Side-chain changes in a minibinder against a universal stress protein

The binder covers a largely hydrophobic strand near the C-terminus of a universal stress protein from Gammaproteobacteria, together with the N-terminus and parts of the neighbouring helices and loops. All structures and effects described here come from a computational model, not from measurement, and real binding may differ.

Target sequence: MSYQHILVAVDLSDASHKLIEKAIAQAKPTNSQLSIVFVDEEHIVKDSQEEKRFTQKLQSLAESCDYPITETLIVMGDLHMKVAGLVENKEFDLVVFGHHHNLISRMFSSAPKLVNNVNADLLVVYLDD

Starting binder, 63 residues: SDFDDLLKFLEKYLKKNKNFKKSDLKKAFKKYKDLSIEIEREDGRIIIIMKYGDVLWLIKLKN

The two are predicted to dock like this:
């Protein structure tokens, strides 16, 4: 499969590097663009000081990669809705997720339209199981 | 890698086979021991769900 622009959704846990390495493995053979997003579903970013701190964490993560990171993004809200919006607005064709919370079951059991709202292929990496 | 080979094989399979069901895919991919394949059909789209090792891949095709 050949992708032009890959989005990686990270939670900034210790496992974020494993997730990005899987995305880099997809990106390298086709020289795909690679971008990273932190989706704050739990509303842990309460003010501009926390936003700056999380932006710095995300930038440090991107700088640690052996692959160019086109963009780092922070958004707040529901993961599937915010990712769907990013895919439409920035034309990502693959989204890479970590699977800490049985995300696949939630995506398919919540409603088929939640899976269908992301107009890109999905790659889910199982973490900490 | 085995996963890269799997994806190339899947791409070739999808080019040749437009009308397939889950049993057809399971037969064609049986040499990949750690592979689980599912198909969902939603709203004029085909979703192929592949689990291989620590990865789950959802591929969305137009019907």

The binder's third strand pairs with the target strand, with backbone hydrogen bonds joining binder Asp54, Leu56 and Leu58 to target Tyr126, Val124 and Leu122, respectively. At one end, Asp54 forms a salt bridge with target Lys22; at the other, binder Lys60 hydrogen-bonds to the backbone of target Val115 and Val118. Each candidate is made from, and compared with, the best design so far, called the parent.

Predicted binding after Leu56Val is about the same. Valine keeps the backbone bond to target Val124 and the contact with Tyr126, while trading packing against Val124 for Ile104. Strand pairing seems to tolerate the shorter side chain, and the starting design remains the parent.

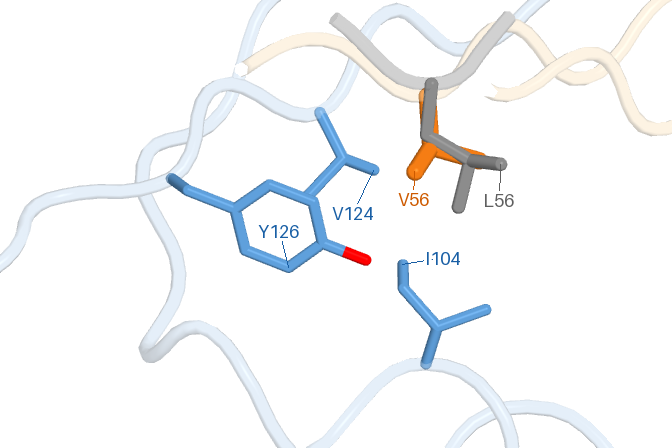
Leu56Val, with the old side chain in gray, the new one in orange, and target Ile104, Val124 and Tyr126 in blue. Dashes in these pictures mark polar contacts in a single prediction; a bond that most other predictions lack is treated as absent in the text.

In the model, Trp57Met renders the binder stickier toward the target. Tryptophan lies against target Met1, Tyr3, Gln26 and Leu123 and hydrogen-bonds to Tyr3, whereas methionine keeps only the packing with Tyr3 and Leu123. Binder Leu56 loses target Tyr126, but binder Phe3 now reaches Leu123 and binder Arg45 bonds to target Asn119. A slimmer, flexible side chain may let its neighbours settle better. This candidate becomes the parent.

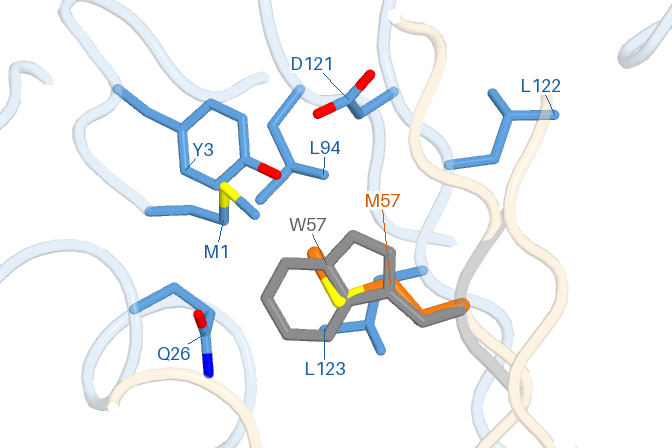
Trp57Met among target Met1, Tyr3, Gln26, Leu94 and Leu123.

Consider Leu7Glu+Met57Phe, which is predicted to hurt binding severely. In the parent, Leu7 grazes target Met1 and Gln26, and Met57 rests against target Tyr3 and Leu123. The candidate cannot be placed reliably on the target and is dropped. Either the new charge or the rigid ring could be responsible.

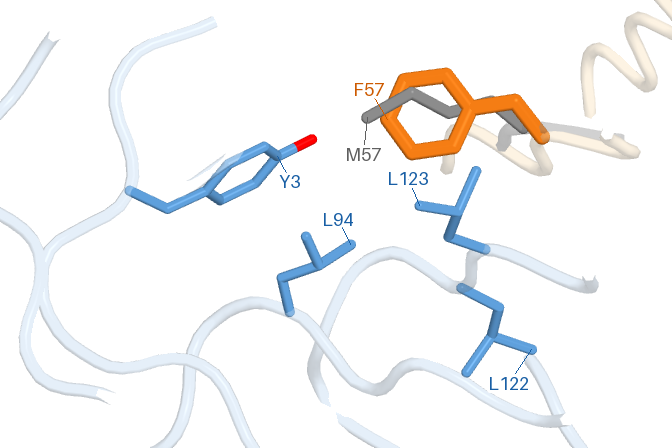
Met57Phe beside target Tyr3, Leu94, Leu122 and Leu123.

Computed binding after Arg45Ala+Leu58Arg deteriorates sharply, and the parent is retained. Alanine cannot make the side-chain hydrogen bond to target Asn119, and arginine brings a charge to where Leu58 meets target Val115 and Leu122. Burying that charge is plausibly costly, but no dependable complex emerges and the two effects cannot be separated.

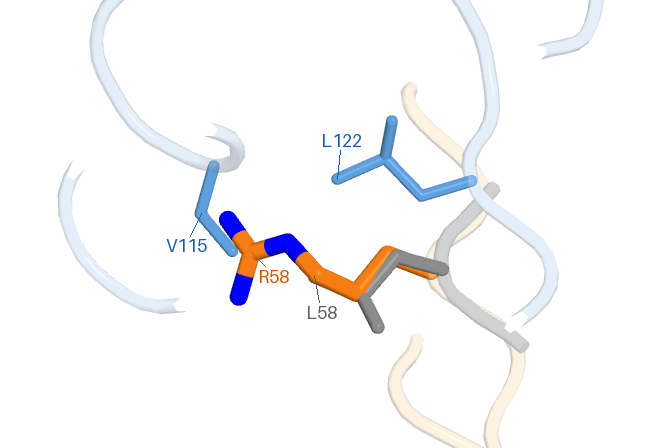
Leu58Arg laid onto the parent's pose, with target Val115 and Leu122.

For the candidate Phe3Met+Glu38Arg, predicted binding is preserved. Met3 gives up the phenylalanine's contact with target Leu123 and only brushes Gln26. Unlike the glutamate, Arg38 engages the target, lying against Phe108 and bonding to the backbone of Phe108 and Ser109. Binder Leu7 and Ser36 also gain contacts with target Met1 and Phe108, respectively. These additions bring no net advantage, so neither change is kept.

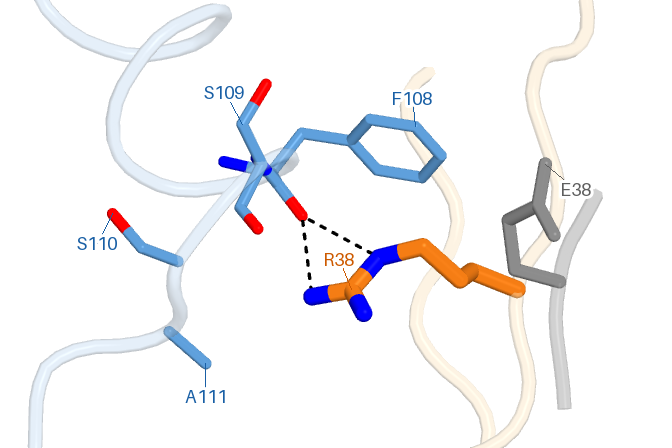
Glu38Arg with target Phe108, Ser109, Ser110 and Ala111.

Binding after Val55Glu is expected to be weaker. Valine packs against target Lys22 and Leu123; glutamate keeps the Leu123 contact and forms a salt bridge with that lysine. Although binder Leu7 gains target Met1, binder Asp54 loses a salt bridge to target Lys18 and binder Met57 leaves target Tyr3. The new ion pair may not repay those losses, and the parent stands.

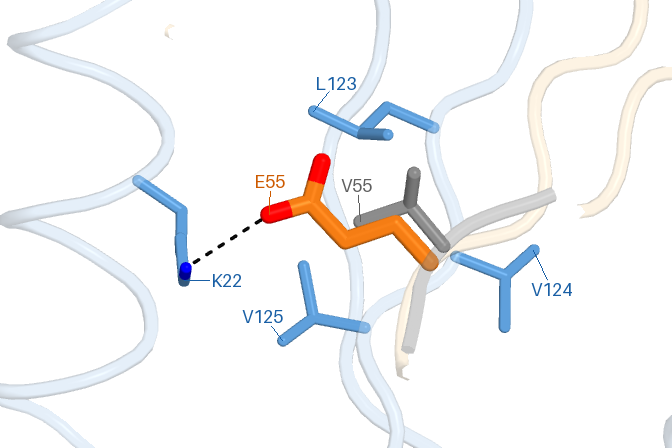
Val55Glu beside target Lys22, Leu123, Val124 and Val125.

Leu61Ile leaves the modelled binder no more or less sticky toward the target. Neither side chain makes lasting contact with it, which fits the neutral result. Binder Leu56 regains its packing against target Tyr126, but the change is not adopted.

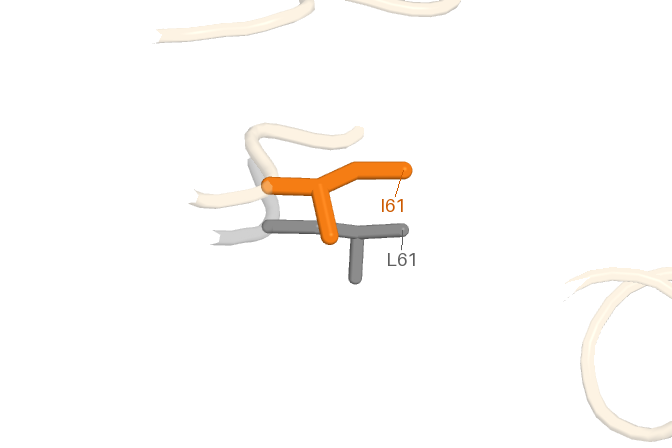
Leu61Ile, with no target residue near enough to draw.

The pair Asp34Gly+Arg45Leu is predicted to help binding. Position 34, in a binder loop, has no steady contact before or after, and Leu45, in the second strand, forfeits the hydrogen bond to target Asn119 without replacing it. The contacts do not explain the gain, though they suggest that this bond is dispensable. Both changes are carried forward.

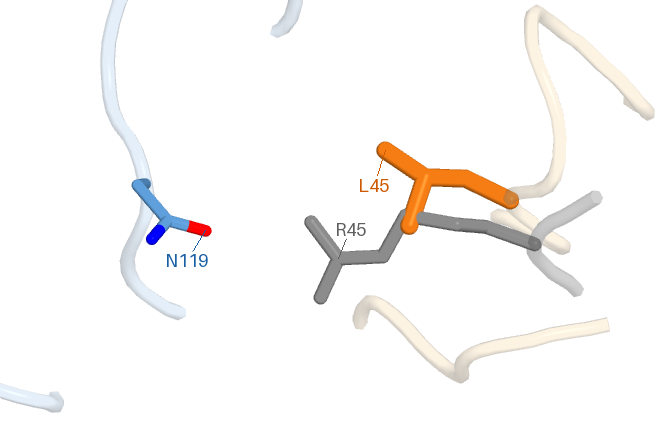
Arg45Leu with target Asn119.

Modelled binding after Phe3Met+Val55Glu+Leu56Ile+Ile59Val improves, and all four changes enter the parent. Glu55 adds a salt bridge to target Lys22 and still packs against it and Leu123, though no longer against Val125. Ile56 holds the backbone bond to target Val124 while its side chain moves from Met107 and Val124 to Ile104 and Phe108. Val59 keeps target Met1 but loses Asp121, and Met3 withdraws from target Leu123.

Nearby, binder Leu7 and Leu10 replace Glu11 against target Met1, with Leu7 adding a backbone hydrogen bond, and binder Met57 loses target Tyr3. No single change can take the credit. Val55Glu was unfavorable alone, so its effect may depend on its surroundings or be outweighed here.

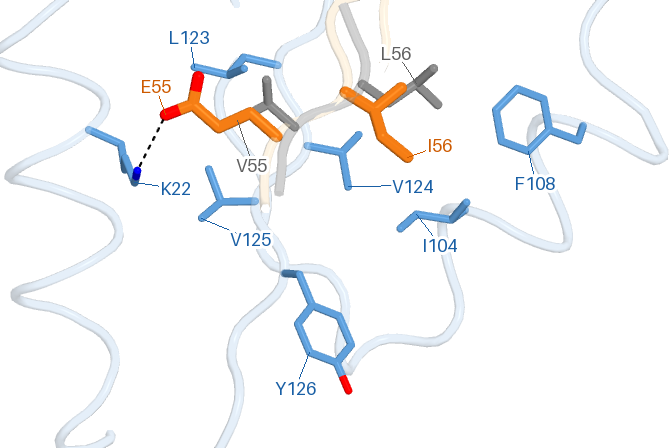
Leu56Ile and Val55Glu with target Lys22, Ile104, Phe108 and the strand from Leu123 to Tyr126.

With Lys22Glu in the binder's second helix, computed binding is maintained. Neither residue holds a contact with the target, which probably explains why reversing the charge matters little. Binder Val59 slips off target Met1, and the parent is unchanged.

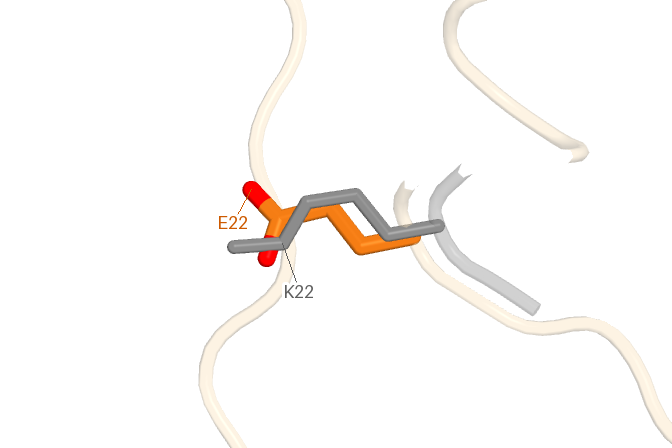
Binder Lys22Glu, with no target residue within drawing range.

Predicted binding after Leu58Ile is much the same. Isoleucine retains the backbone bond and packing with target Leu122 but loses Val115. Target Met1 also loses its bond to binder Leu7 and its contact with Leu10. A similar aliphatic side chain appears adequate here, but Leu58 stays.

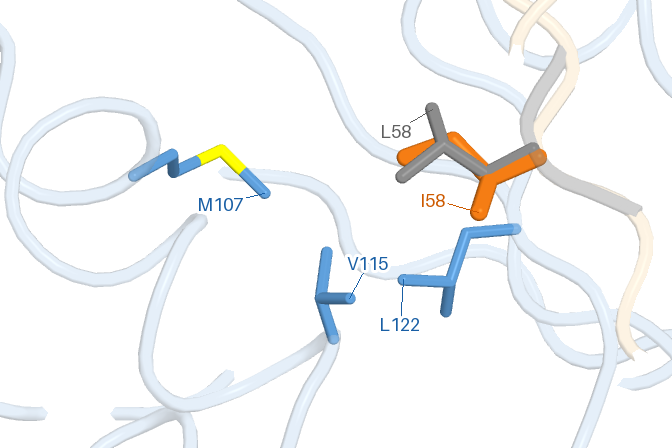
Leu58Ile beside target Met107, Val115 and Leu122.

In the prediction, Glu11Val+Glu40Met renders the binder far less sticky. Position 11 exchanges a glancing contact with target Met1 for one with Tyr3, and Met40 reaches target Phe108, where glutamate had no stable partner. The binder shifts, bringing its Asp4 to target Lys22 and Ala25 and its Leu7 to target Leu123, while Leu7 and Leu10 release target Met1. This displacement may cost more than the new contacts provide. The candidate is discarded.

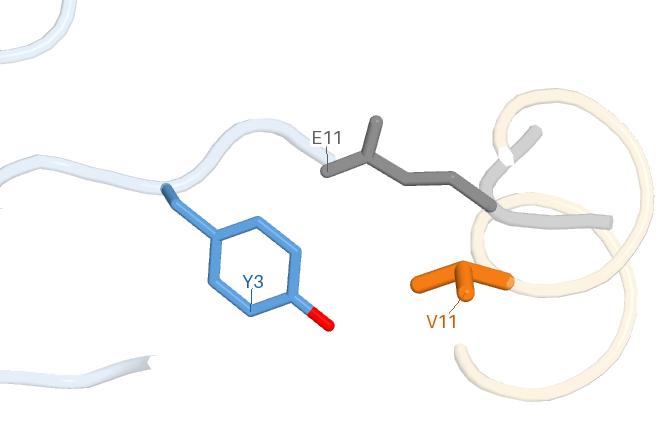
Glu11Val near target Tyr3, with the parent laid onto the candidate's pose.

Turning to Asp4Val, the change is expected to help binding. Aspartate, in the binder's first helix, only skims target Gln26 and Pro29, whereas valine packs against Gln26. A small nonpolar group probably suits this edge of the site better than a carboxylate with no charged partner there. Val4 joins the parent.

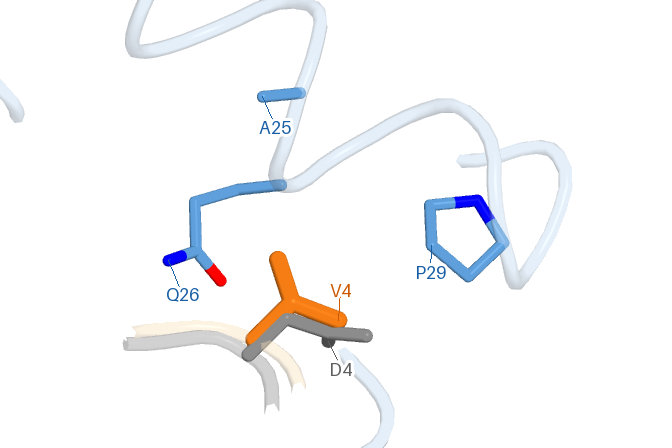
Asp4Val with target Ala25, Gln26 and Pro29.

Computed binding after Ile56Leu remains comparable. Restoring leucine moves the side-chain contact from target Tyr126, where isoleucine sits in this parent, to Val124, and the backbone bond persists. The position again seems indifferent to the exact aliphatic shape, and Ile56 is retained.

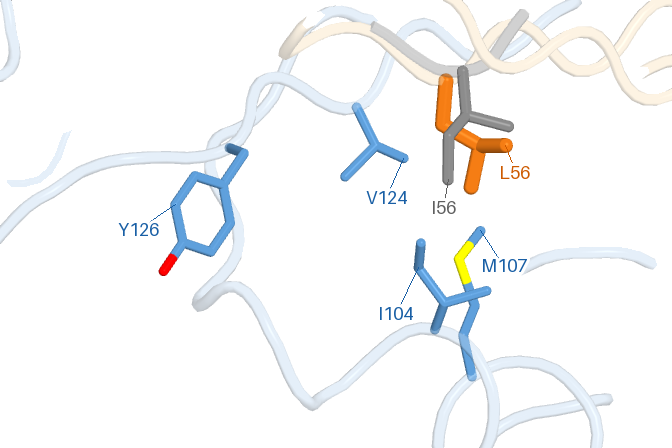
Ile56Leu among target Ile104, Met107, Val124 and Tyr126.

For Leu58Ile on the current parent, predicted binding is again preserved. As before, isoleucine keeps both interactions with target Leu122 and gives up Val115; this time binder Leu7 stops packing against target Met1. Side-chain contact between position 58 and Val115 thus appears optional, and the change is set aside.

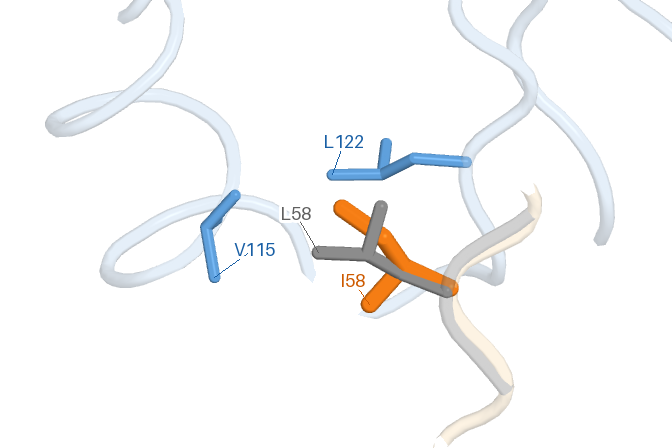
Leu58Ile with target Val115 and Leu122.

Binding after Asp2Met+Leu45Arg is modelled as about the same. Binder position 2 makes no sustained contact in either form, and the restored Arg45 only grazes target Asn119, without its earlier hydrogen bond. This leaves it doubtful that Leu45 alone produced the gain from Asp34Gly+Arg45Leu. The parent is kept.

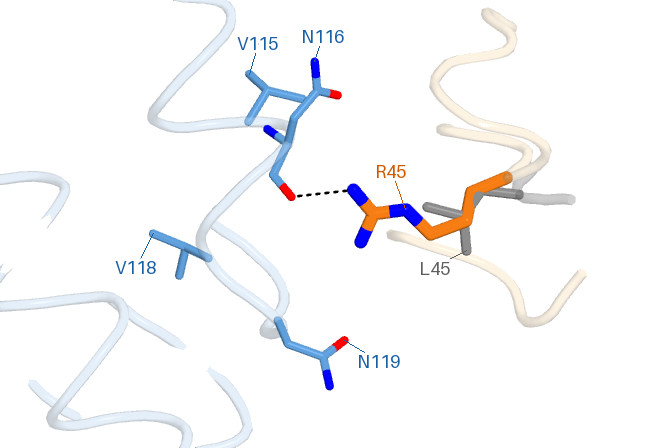
Leu45Arg near target Val115, Asn116, Val118 and Asn119.

Leu45Arg+Leu58Ile makes the binder neither more nor less sticky in the model. Arg45 lightly touches target Val115 and Asn116, where leucine had no steady contact, and Ile58 again holds target Leu122 but not Val115. Both agree with the earlier neutral results, and neither is carried forward.

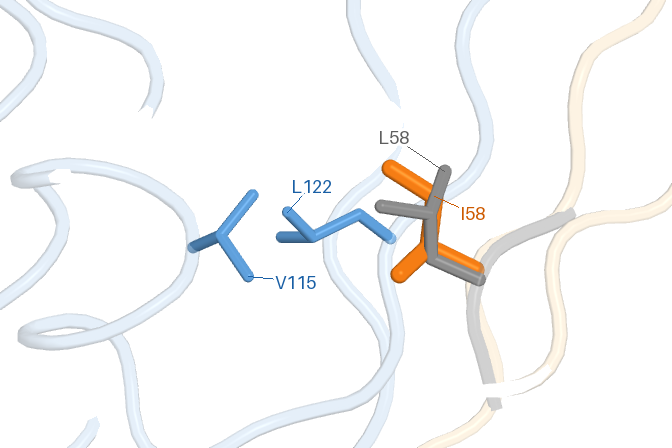
Leu58Ile alongside target Val115 and Leu122.

Take Lys51Leu, which is predicted to hurt binding greatly. Lys51, in the binder's second strand, lies against target Tyr126 in the starting design but has no persistent contact in the parent. With leucine, the model finds no trustworthy arrangement of the complex. The parent's contacts do not account for this, and lysine stays.

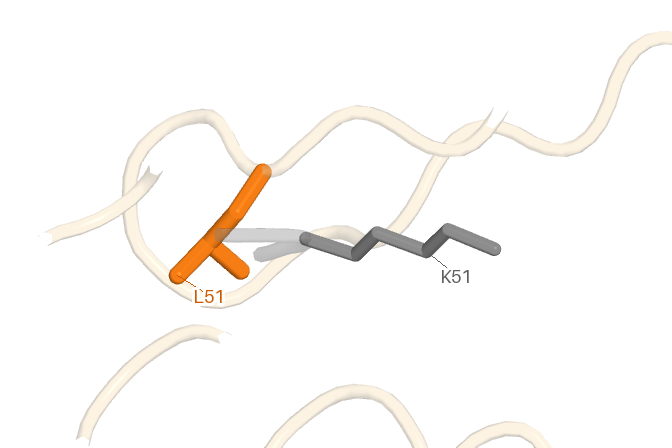
Lys51Leu, with no target residue close enough to show.

Expected binding after Met57Tyr+Leu58His deteriorates markedly. In the parent, Met57 packs against target Leu94 and Leu123, and Leu58 against target Val115 and Leu122. Rigid rings with polar groups may fit these aliphatic surfaces poorly, although the candidate's placement is too uncertain to show this and neither change is tested alone. Both are rejected.

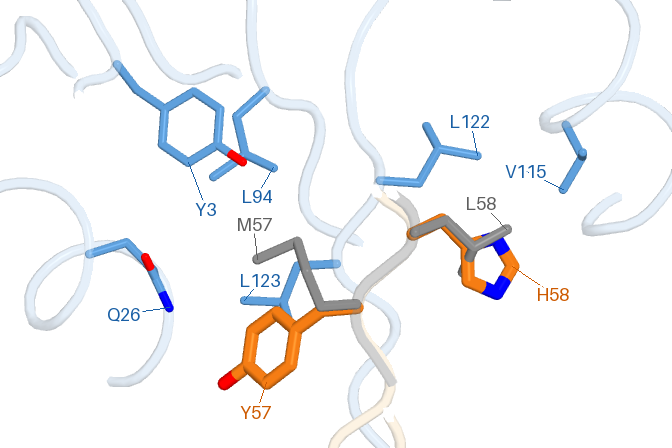
Met57Tyr+Leu58His laid onto the parent's pose, with target Tyr3, Gln26, Leu94, Val115, Leu122 and Leu123.

The best design overall carries Phe3Met+Asp4Val+Asp34Gly+Arg45Leu+Val55Glu+Leu56Ile+Trp57Met+Ile59Val. It is predicted to bind far better than the starting design, and its interface is modelled with confidence.

Final binder sequence: SDMVDLLKFLEKYLKKNKNFKKSDLKKAFKKYKGLSIEIEREDGLIIIIMKYGDEIMLVKLKN

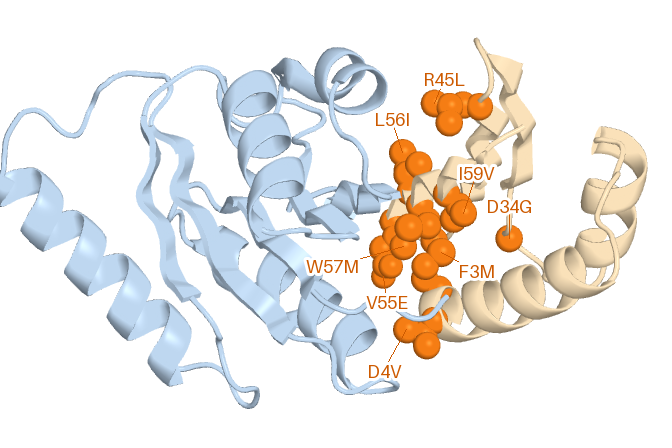
The final complex, with the target in pale blue, the binder in pale orange and the side chains that differ from the start as orange spheres.

For this target, the predictions favor a binder that pairs with target Tyr126, Val124 and Leu122 through the backbone of positions 54, 56 and 58. Position 56 accepts leucine, isoleucine or valine, and position 58 leucine or isoleucine. Between them, flexible methionine is preferred to tryptophan at 57, where it meets target Leu94 and Leu123. Charged residues flank this hydrophobic centre: binder Asp54 pairs with target Lys18 and Lys22, and binder Lys60 bonds to the target backbone, although neither is varied. Binder Glu55 also reaches target Lys22, but features in a gain only alongside other changes. On the binder's first helix, valine is favored at position 4 against target Gln26, while Leu7 and Leu10 cover target Met1.

The predictions argue against replacing binder Lys51 with leucine. Less certainly, because the evidence comes from paired changes, they disfavor phenylalanine or tyrosine at 57, charged or polar residues at 58, glutamate at 7, and nonpolar replacement of Glu11 and Glu40 together. Added contacts alone are a poor guide, and the favored designs combine intact strand pairing with modest nonpolar side chains that fit the surface around it.